The target is an Imm10 family immunity protein from an unclassified Streptomyces, possibly just one domain of it. The site spans a set of strands bearing hydrophobic and polar side chains, together with neighbouring helices and loops rich in charged residues.

Target sequence: MSESRQWEVRTVTSSPNVPDDCFVVGISEDTEGSERYFIFQSRLSAPSAQARRLEMDSYCTVTESGDVNYGGLENVVITPASITLYFNEEAVEELSLSGRRVTLGLAPEVDVPLLVSGLRKVLFYGNAEKHPRFHDPFEEG

The starting design is an 82-residue minibinder: NFNPNRYTFPLSIDKLDGIQALSDADMRAIRKAVREALAEFYRTGRPVTAYVTLSDGGTVRIVVDRDDDDRPVVELEVEPPN

Predicted structure:
Amino acid sequence: MSESRQWEVRTVTSSPNVPDDCFVVGISEDTEGSERYFIFQSRLSAPSAQARRLEMDSYCTVTESGDVNYGGLENVVITPASITLYFNEEAVEELSLSGRRVTLGLAPEVDVPLLVSGLRKVLFYGNAEKHPRFHDPFEEG
Amino acid sequence: NFNPNRYTFPLSIDKLDGIQALSDADMRAIRKAVREALAEFYRTGRPVTAYVTLSDGGTVRIVVDRDDDDRPVVELEVEPPN
């Protein structure tokens, strides 16, 4: 019921953006994207050698303030009612987060299966050393 | 509606020629400057140019922009100290 959640996700998007050669997953507080959000992006094509050298060979995370981080998630935990994102210290600084743990509520209308499948696709792009541990409500285990 | 094109900032596409083997400190500075330039690009939607001075006195010019196919790119050009 009550807990230290930063905000509630009401909108989830998950789709390729072919013109930009990327796959995009967005989680947003409102339906317009005018408040708080996280966007996770990967390319559709494999990372180039230059991308690997710049450490841009993983998904990136973008926030409503425009802050950017590559590969900063250590763990993702999804339940039917919440998503908790565990960031490393570098990501906390780069994304201007208040702490390493970000817990967001999931509104009842959120398509949790879509969120899970989208995140598993985007977050597991490229550099395997940056892939988070991932737990969702549908896994057997 | 939460519009992917509104919030989808371009992914970086490396169009880098001539990056030399650089020290760890120089590479950290370049990566930091690239991420800061990307953040500004995402925030404003406008091309960003940034510069990093290397330990040997050379300069890396960083440009975040869109290419001829309207795809986001990060380009780096190393300018030796001369």
């Amino acid at each position: 019921m009550s807990e230290s959640r930063q905000w509630e996700v009401r909108t989830v998007t998950s789709s390729p953006n072919v013109p930009d050669d990327c796959f995009v997953v967005g989680i947003s507080e409102d339906t317009e994207g005018s408040e708080r959000y996280f966007i996770f992006q990967s390319r559709l094509s494999a990372p180039s050698a230059q991308a690997r050298r710049l450490e841009m060979d993983s998904y990136c995370t973008v926030t409503e303030s425009g802050d950017v981080n590559y590969g900063g998630l250590e763990n993702v935990v999804i339940t039917p009612a919440s998503i908790t994102l565990y960031f490393n210290e570098e990501a906390v600084e780069e994304l201007s987060l208040s702490g390493r743990r970000v817990t967001l509520g999931l509104a009842p209308e959120v398509d949790v299966p879509l969120l899970v499948s989208g995140l598993r696709k985007v977050l597991f792009y490229g550099n395997a050393e940056k892939h988070p541990r991932f737990h969702d409500p549908f896994e057997e285990g | 509606n939460f519009n992917p094109n509104r919030y989808t900032f371009p992914l970086s596409i490396d169009k880098l020629d001539g990056i030399q083997a650089l020290s760890d400190a120089d590479m950290r500075a370049i990566r930091k400057a690239v991420r800061e330039a990307l953040a500004e690009f995402y925030r404003t939607g406008r091309p960003v140019t940034a510069y990093v001075t290397l330990s040997d006195g050379g300069t890396v010019r960083i440009v975040v922009d869109r290419d001829d196919d309207d795809r986001p790119v990060v380009e780096l050009e190393v300018e030796p100290p001369n």

All structures and outcomes here are computed predictions, with no experimental check. Each variant is built on the running best and compared with it, and replacements always refer to the binder.

R31D reverses a charge on the binder's first helix, where Arg31 forms a salt bridge with target Glu55, lies against Leu54 and hydrogen bonds to the Arg53 backbone. Should the binder carry R31D, its predicted affinity falls sharply. The variant cannot be placed reliably on the target. A short carboxylate probably both forfeits the arginine's bonds and repels Glu55. The start remains the running best.

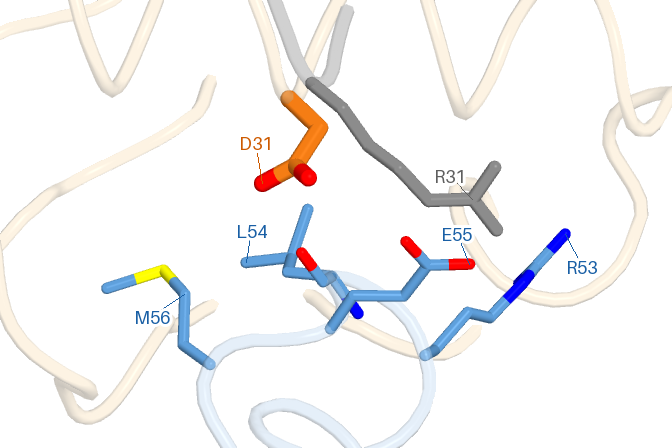
R31D laid onto the earlier pose near target Arg53, Leu54 and Glu55, with the old side chain gray, the new one orange and target residues blue. These views use one predicted model apiece and draw its polar contacts as dashes; the text goes by what most predictions agree on, which may be fewer bonds.

F9I/V74L changes binder Phe9, whose backbone bonds to target Gln41, and binder Val74, which only grazes target Met56. According to the prediction, the pair makes the binder better at holding the target, and it becomes the running best. Ile9 rests against target Gln41 and Arg43 with backbone bonds to both, while Leu74 reaches Met56 properly. A better seated loop and a longer hydrophobic side chain may both help, but their effects are not separated.

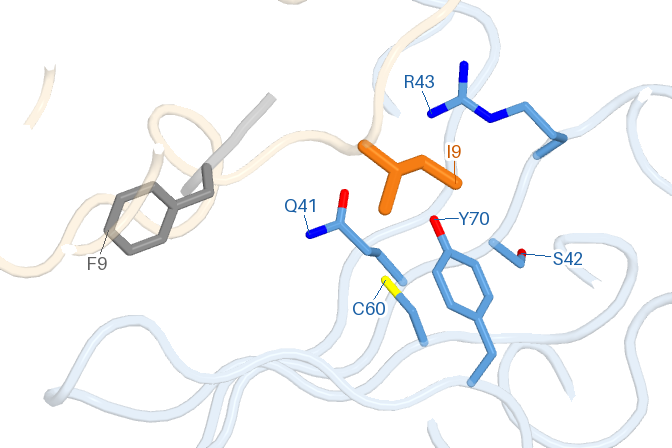
F9I beside target Gln41, Ser42 and Arg43, with the old binder laid onto the new pose.

N1D/R31G alters binder Asn1, backbone-bonded to target Glu32, and removes the arginine that pairs with target Glu55. If these are engineered in, the target is expected to find the binder a looser partner. Gly31 hardly reaches target Leu54. Binder Ile30 and Val34 pick up contacts with target Leu54 and Met56, apparently too little to replace the arginine's bonds.

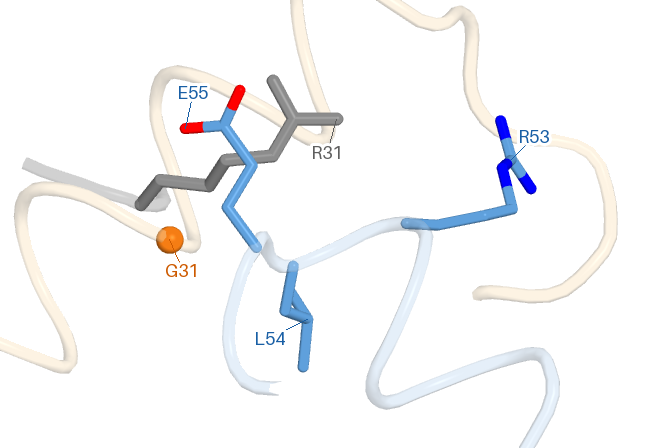
R31G with target Arg53, Leu54 and Glu55.

N1P/Y7P puts prolines at binder Asn1 and Tyr7. The former bonds to target Glu32, and the latter bonds to target Tyr37 and Gln41 and leans on Ile39. Should the binder carry both, its computed affinity holds about steady, and the running best is kept. The pose shifts: Pro7 settles against target Asp20 and Cys22, and binder Arg6 pairs with Asp20, while binder Phe2 and Pro4 give up contacts. The loop seems to trade one arrangement for a comparable one.

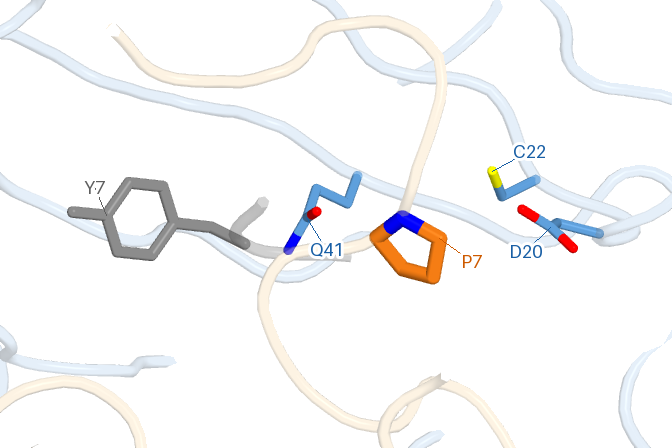
Y7P near target Asp20, Cys22 and Gln41, with the old binder laid onto the new pose.

N1T/I9Y/Y42E replaces binder Asn1 (at target Glu32), Ile9 (at target Gln41 and Arg43) and the helical Tyr42 (at target Val68). The prediction leaves the binder no better or worse at holding the target, so none is carried forward. Thr1 keeps the backbone bond. Tyr9 gives up target Arg43 but reaches Cys60, Val68 and Tyr70, and Glu42 still meets Val68, so gains and losses may cancel.

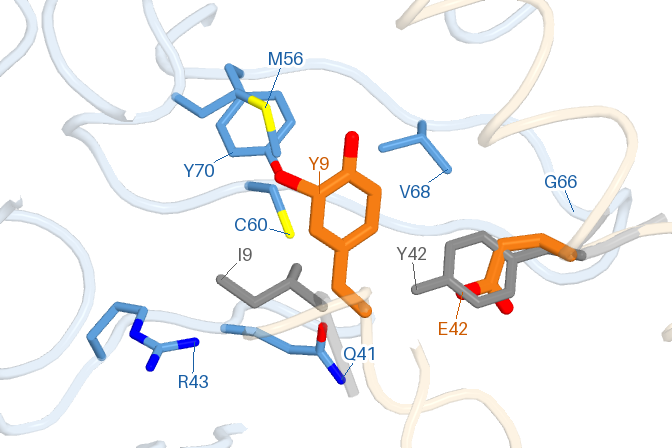
I9Y and Y42E with target Gln41, Cys60, Val68 and Tyr70.

I19D/M27E/A39V involves binder Ile19, which brushes target Arg53 and Leu54, Met27, which lies on that arginine, and Ala39, just within reach of target Gly66 to Val68. With these built in, the target is predicted to find the binder a looser partner. Glu27 gains a salt bridge to target Arg53 and Val39 meets Val68, but binder Arg35 loses its bridge to target Glu94. The contacts give no clear explanation, though acids near the hydrophobic Leu54 may be costly to strip of water.

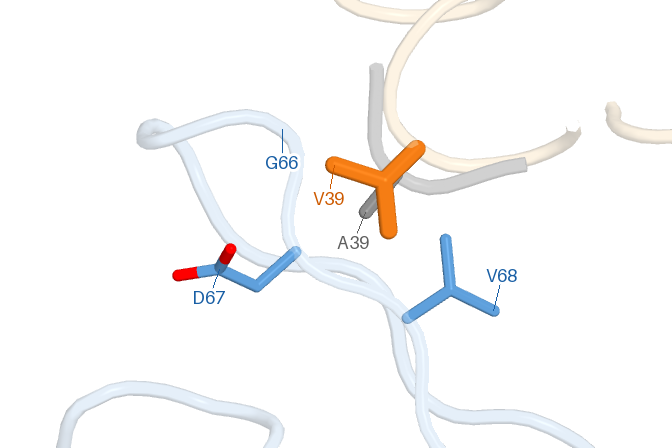
A39V beside target Gly66, Asp67 and Val68.

F2D/Q20R changes binder Phe2, whose ring lies among target Gly26, Ser28, Gly33, Tyr37 and Ile39 while its backbone bonds to Thr31 and Glu32, and binder Gln20, which skims target Arg53. Should the binder carry both, its modelled affinity falls. Asp2 makes no lasting contact, binder Asn1 and Pro4 lose theirs, and Arg20 adds nothing at Arg53. A carboxylate is probably a poor substitute for a ring on this largely uncharged patch.

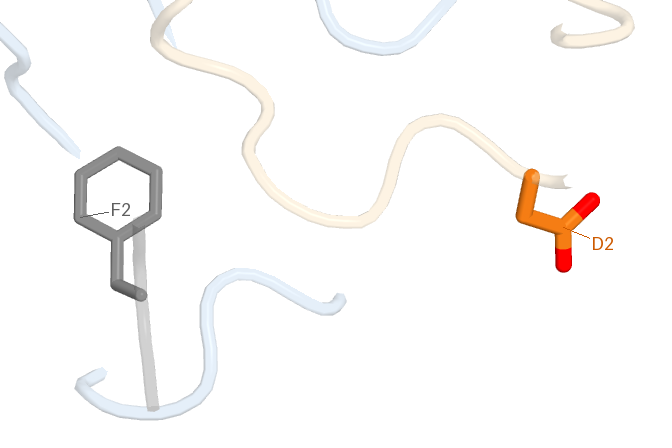
F2D with the old binder laid onto the new pose and no target residue close enough to draw.

F2H/L11F/L38K replaces that same ring, along with binder Leu11, which rests on target Asp20, and Leu38, loosely near target Met56, Val68 and Tyr70. According to the prediction, the binder becomes far worse at holding the target. His2 engages only target Thr31, and Phe11 and Lys38 make glancing contacts. The smaller, more polar ring may fail to anchor the loop, though a lysine beside hydrophobic residues could also contribute.

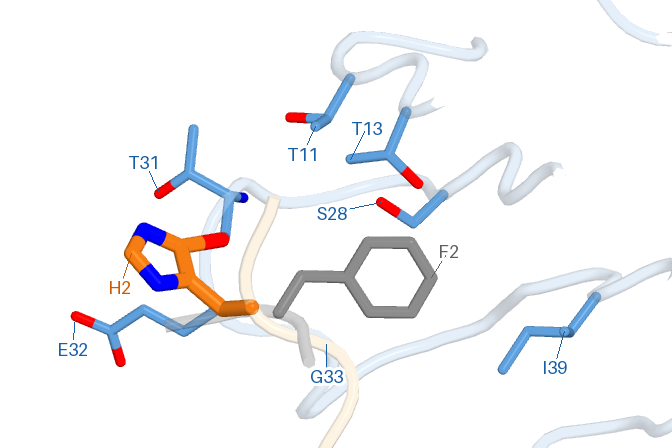
F2H with target Ser28, Thr31, Gly33 and Ile39.

L11Y acts alone on the binder's first strand, where Leu11 touches target Asp20. If it is engineered in, the target is expected to find the binder a much tighter partner, and this becomes the running best. Tyr11 spans target Asp20 and Asp21. Binder Pro10 now meets target Met56 and binder Leu16 engages target Arg53, although some contacts elsewhere lapse. A polar-tipped ring plausibly suits this acidic edge better than leucine, and the resettling nearby may matter as much.

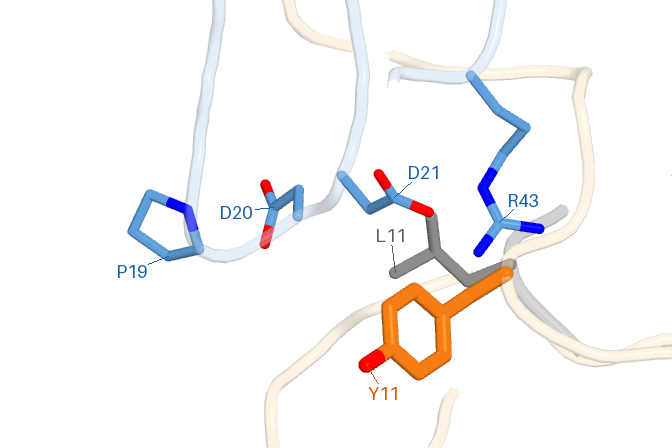
L11Y with target Pro19, Asp20, Asp21 and Arg43.

In D17N/R35M/Y42E, binder Asp17 starts out grazing target Gln50. Arg35 bonds to the backbone of target Leu54 and Glu55 and lies on Tyr70, and Tyr42 bonds to target Tyr37 while touching Val62 and Gly66. Should the binder carry this set, its predicted affinity drops steeply. Asn17 is disengaged, Met35 keeps only Tyr70 and Glu42 only Gly66. Methionine cannot donate the arginine's side-chain hydrogen bonds, a likely cost. Y42E appeared earlier in a neutral variant, but here the tyrosine has more to lose.

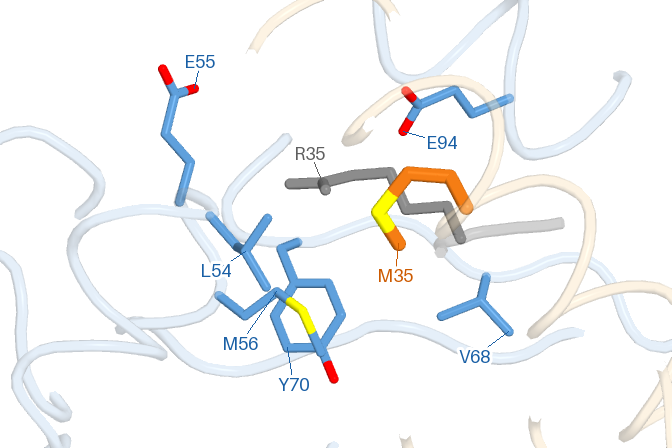
R35M with target Leu54, Glu55, Tyr70 and Glu94.

N5D/S12I/I30V changes binder Asn5, faintly touching target Asn17, Ser12, which has no stable partner, and Ile30, at the fringe of target Leu54. The prediction has this binder holding the target better, making it the running best. Asp5 hydrogen bonds to Asn17, and Ile12 nestles among target Gln50, Ala51, Leu54 and Met56. Val30 stays peripheral, and binder Tyr11 leaves the target aspartates. The new hydrophobic burial is an attractive explanation, although no variant isolates it.

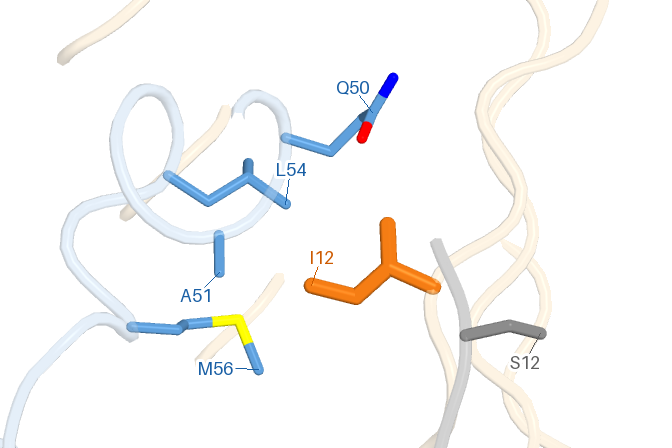
S12I with target Gln50, Ala51, Leu54 and Met56.

D5I exchanges the binder aspartate bonded to target Asn17 for a branched hydrocarbon. Once it is engineered in, the target is predicted to find the binder a looser partner. Ile5 still touches Asn17 but cannot bond through its side chain, and binder Tyr7 loses its hold on target Tyr37 and Ile39. The polar link may help position this stretch of loop.

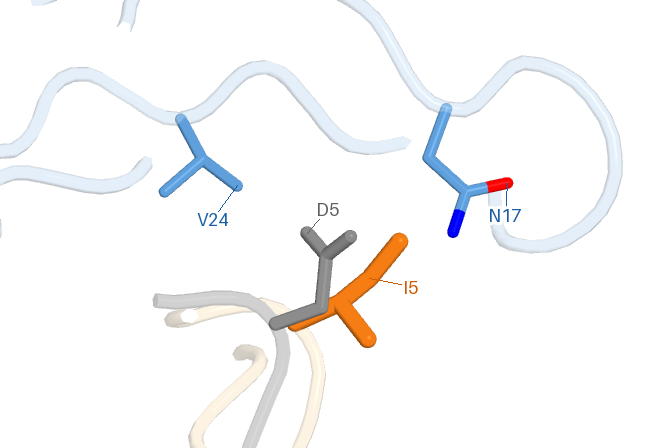
D5I beside target Asn17 and Val24.

F2I/D17E/R31V replaces binder Phe2 on the patch around target Tyr37, Asp17 near target Gln50, and Arg31, paired with target Glu55. Should the binder carry them, its computed affinity falls a long way. It adopts a different pose, with Ile2 scarcely in contact, Glu17 free and Val31 on target Met56. Removing anchors from separate parts of the interface probably undoes the original placement.

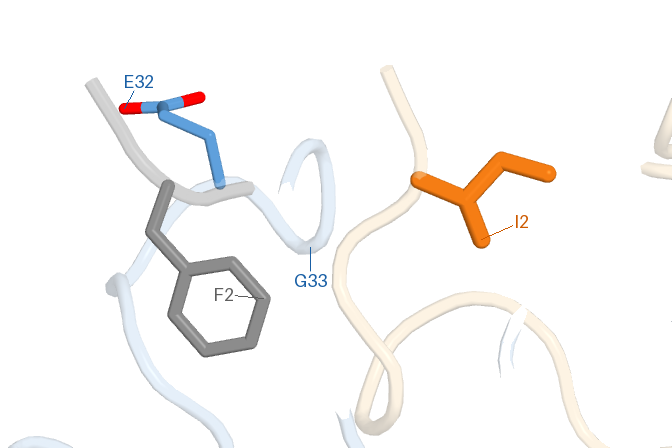
F2I near target Glu32 and Gly33, with the old binder laid onto the new pose.

I9F/I13A/L74I alters binder Ile9, now surrounded by target Cys22, Gln41, Ser42, Arg43 and Cys60, along with Ile13, which has no regular target contact, and Leu74 on target Met56. According to the prediction, the binder holds the target far less well. Phe9 is left with a backbone bond to Gln41, Ala13 skims target Gln50, and Ile74 still meets Met56. Lost packing at position 9 may contribute, as may effects of the strand replacements on the binder's own fold.

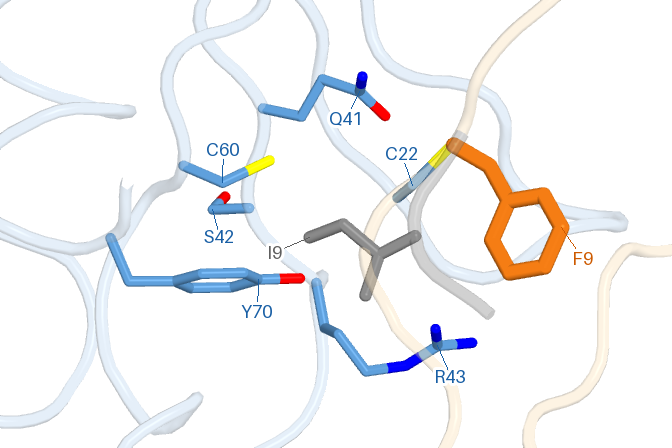
I9F with target Cys22, Gln41, Arg43 and Cys60.

Y7P/I9F combines the same replacement of Ile9 with a proline at binder Tyr7, which contacts target Tyr37, Ile39, Gln41 and Val62. If both are introduced, the target is expected to find the binder a looser partner. This time Phe9 is well surrounded, reaching target Tyr59 and Tyr70, but Pro7 is detached and binder Pro4 leaves target Val24 and Ile39. The proline finds no alternative seat as it did in N1P/Y7P, which may explain the different result.

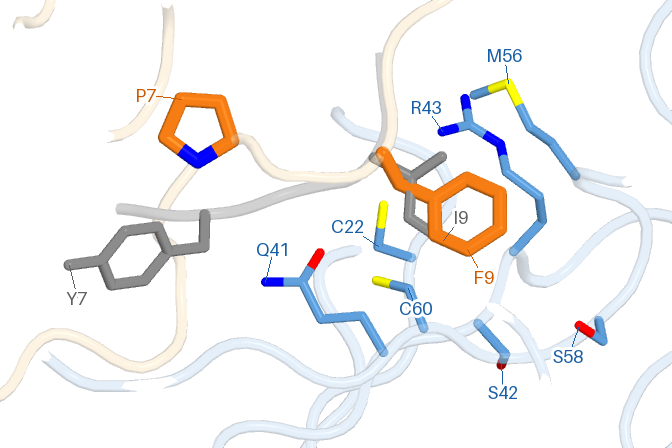
Y7P and I9F with target Cys22, Gln41, Arg43 and Cys60.

M27W enlarges a residue on the binder's first helix that lies against target Arg53 and Leu54. Should the binder carry it, its modelled affinity declines. Trp27 retains only Arg53, and binder Ile19 loses its contacts with both target residues. The rigid indole probably crowds a spot that flexible methionine can share with the neighbouring loop.

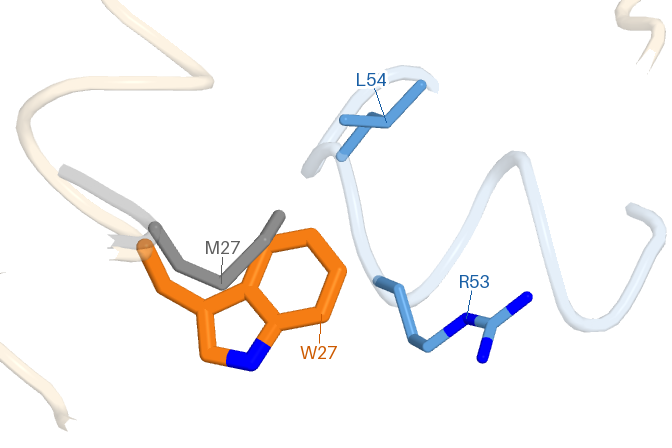
M27W beside target Arg53 and Leu54.

N1A/F2T/I9D changes binder Asn1, lightly touching target Thr31 and Glu32, Phe2 on the target's Tyr37 patch, and Ile9 by target Cys22 and Cys60. By the prediction, this leaves the binder much worse at holding the target. The pose shifts and neither Ala1 nor Thr2 stays in contact. Asp9 makes backbone bonds to target Gln41 and Arg43 and a hydrogen bond to Tyr70, but these apparently cannot make up for the lost nonpolar packing.

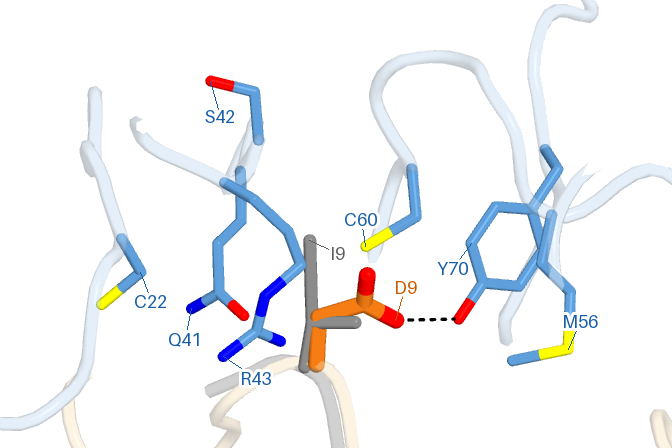
I9D with target Cys22, Gln41, Arg43, Cys60 and Tyr70.

The best design overall is the one reached with N5D/S12I/I30V. Relative to the start it carries N5D/F9I/L11Y/S12I/I30V/V74L, and it is predicted to bind far better, with a confidently modelled interface.

Final sequence: NFNPDRYTIPYIIDKLDGIQALSDADMRAVRKAVREALAEFYRTGRPVTAYVTLSDGGTVRIVVDRDDDDRPVLELEVEPPN

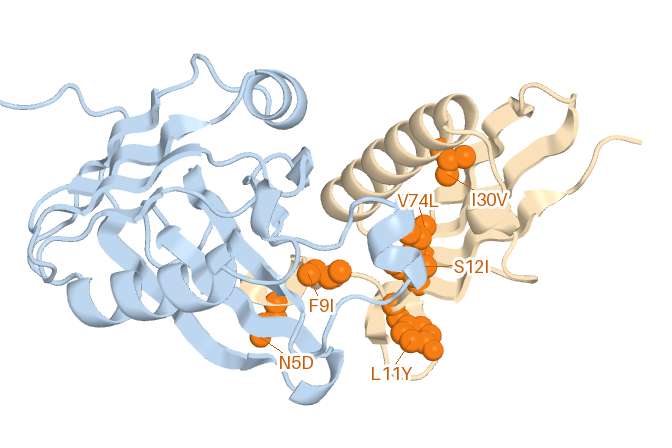
The final complex, with the target pale blue, the binder pale orange and side chains that differ from the start as orange spheres.

The predictions favor a binder that lays its N-terminal loop along the target's strands. That means phenylalanine at position 2 over target Gly26, Tyr37 and Ile39, a hydrogen-bonding residue such as aspartate at 5 for target Asn17, and isoleucine at 9 by target Cys22 and Cys60, with its backbone bonded to Arg43. Tyrosine at 7 adds packing and hydrogen bonds, although proline there and tyrosine at 9 are each tolerated in one combination. Tyrosine at 11 gives a large predicted gain by itself, even though its direct contacts do not persist in the final model.

Around target Leu54 and Met56, the favored side chains are nonpolar and moderate in size: binder Ile12, Ile19, Met27, Leu74 and Leu76. Arginines at 31 and 35 complement target Glu55 and Glu94 and can bond to the nearby backbone. The single replacements argue against an acid at 31, isoleucine at 5 and tryptophan at 27. The combined variants suggest, less directly, avoiding smaller or more polar residues at 2, an acid or a return to phenylalanine at 9, and the loss of either arginine.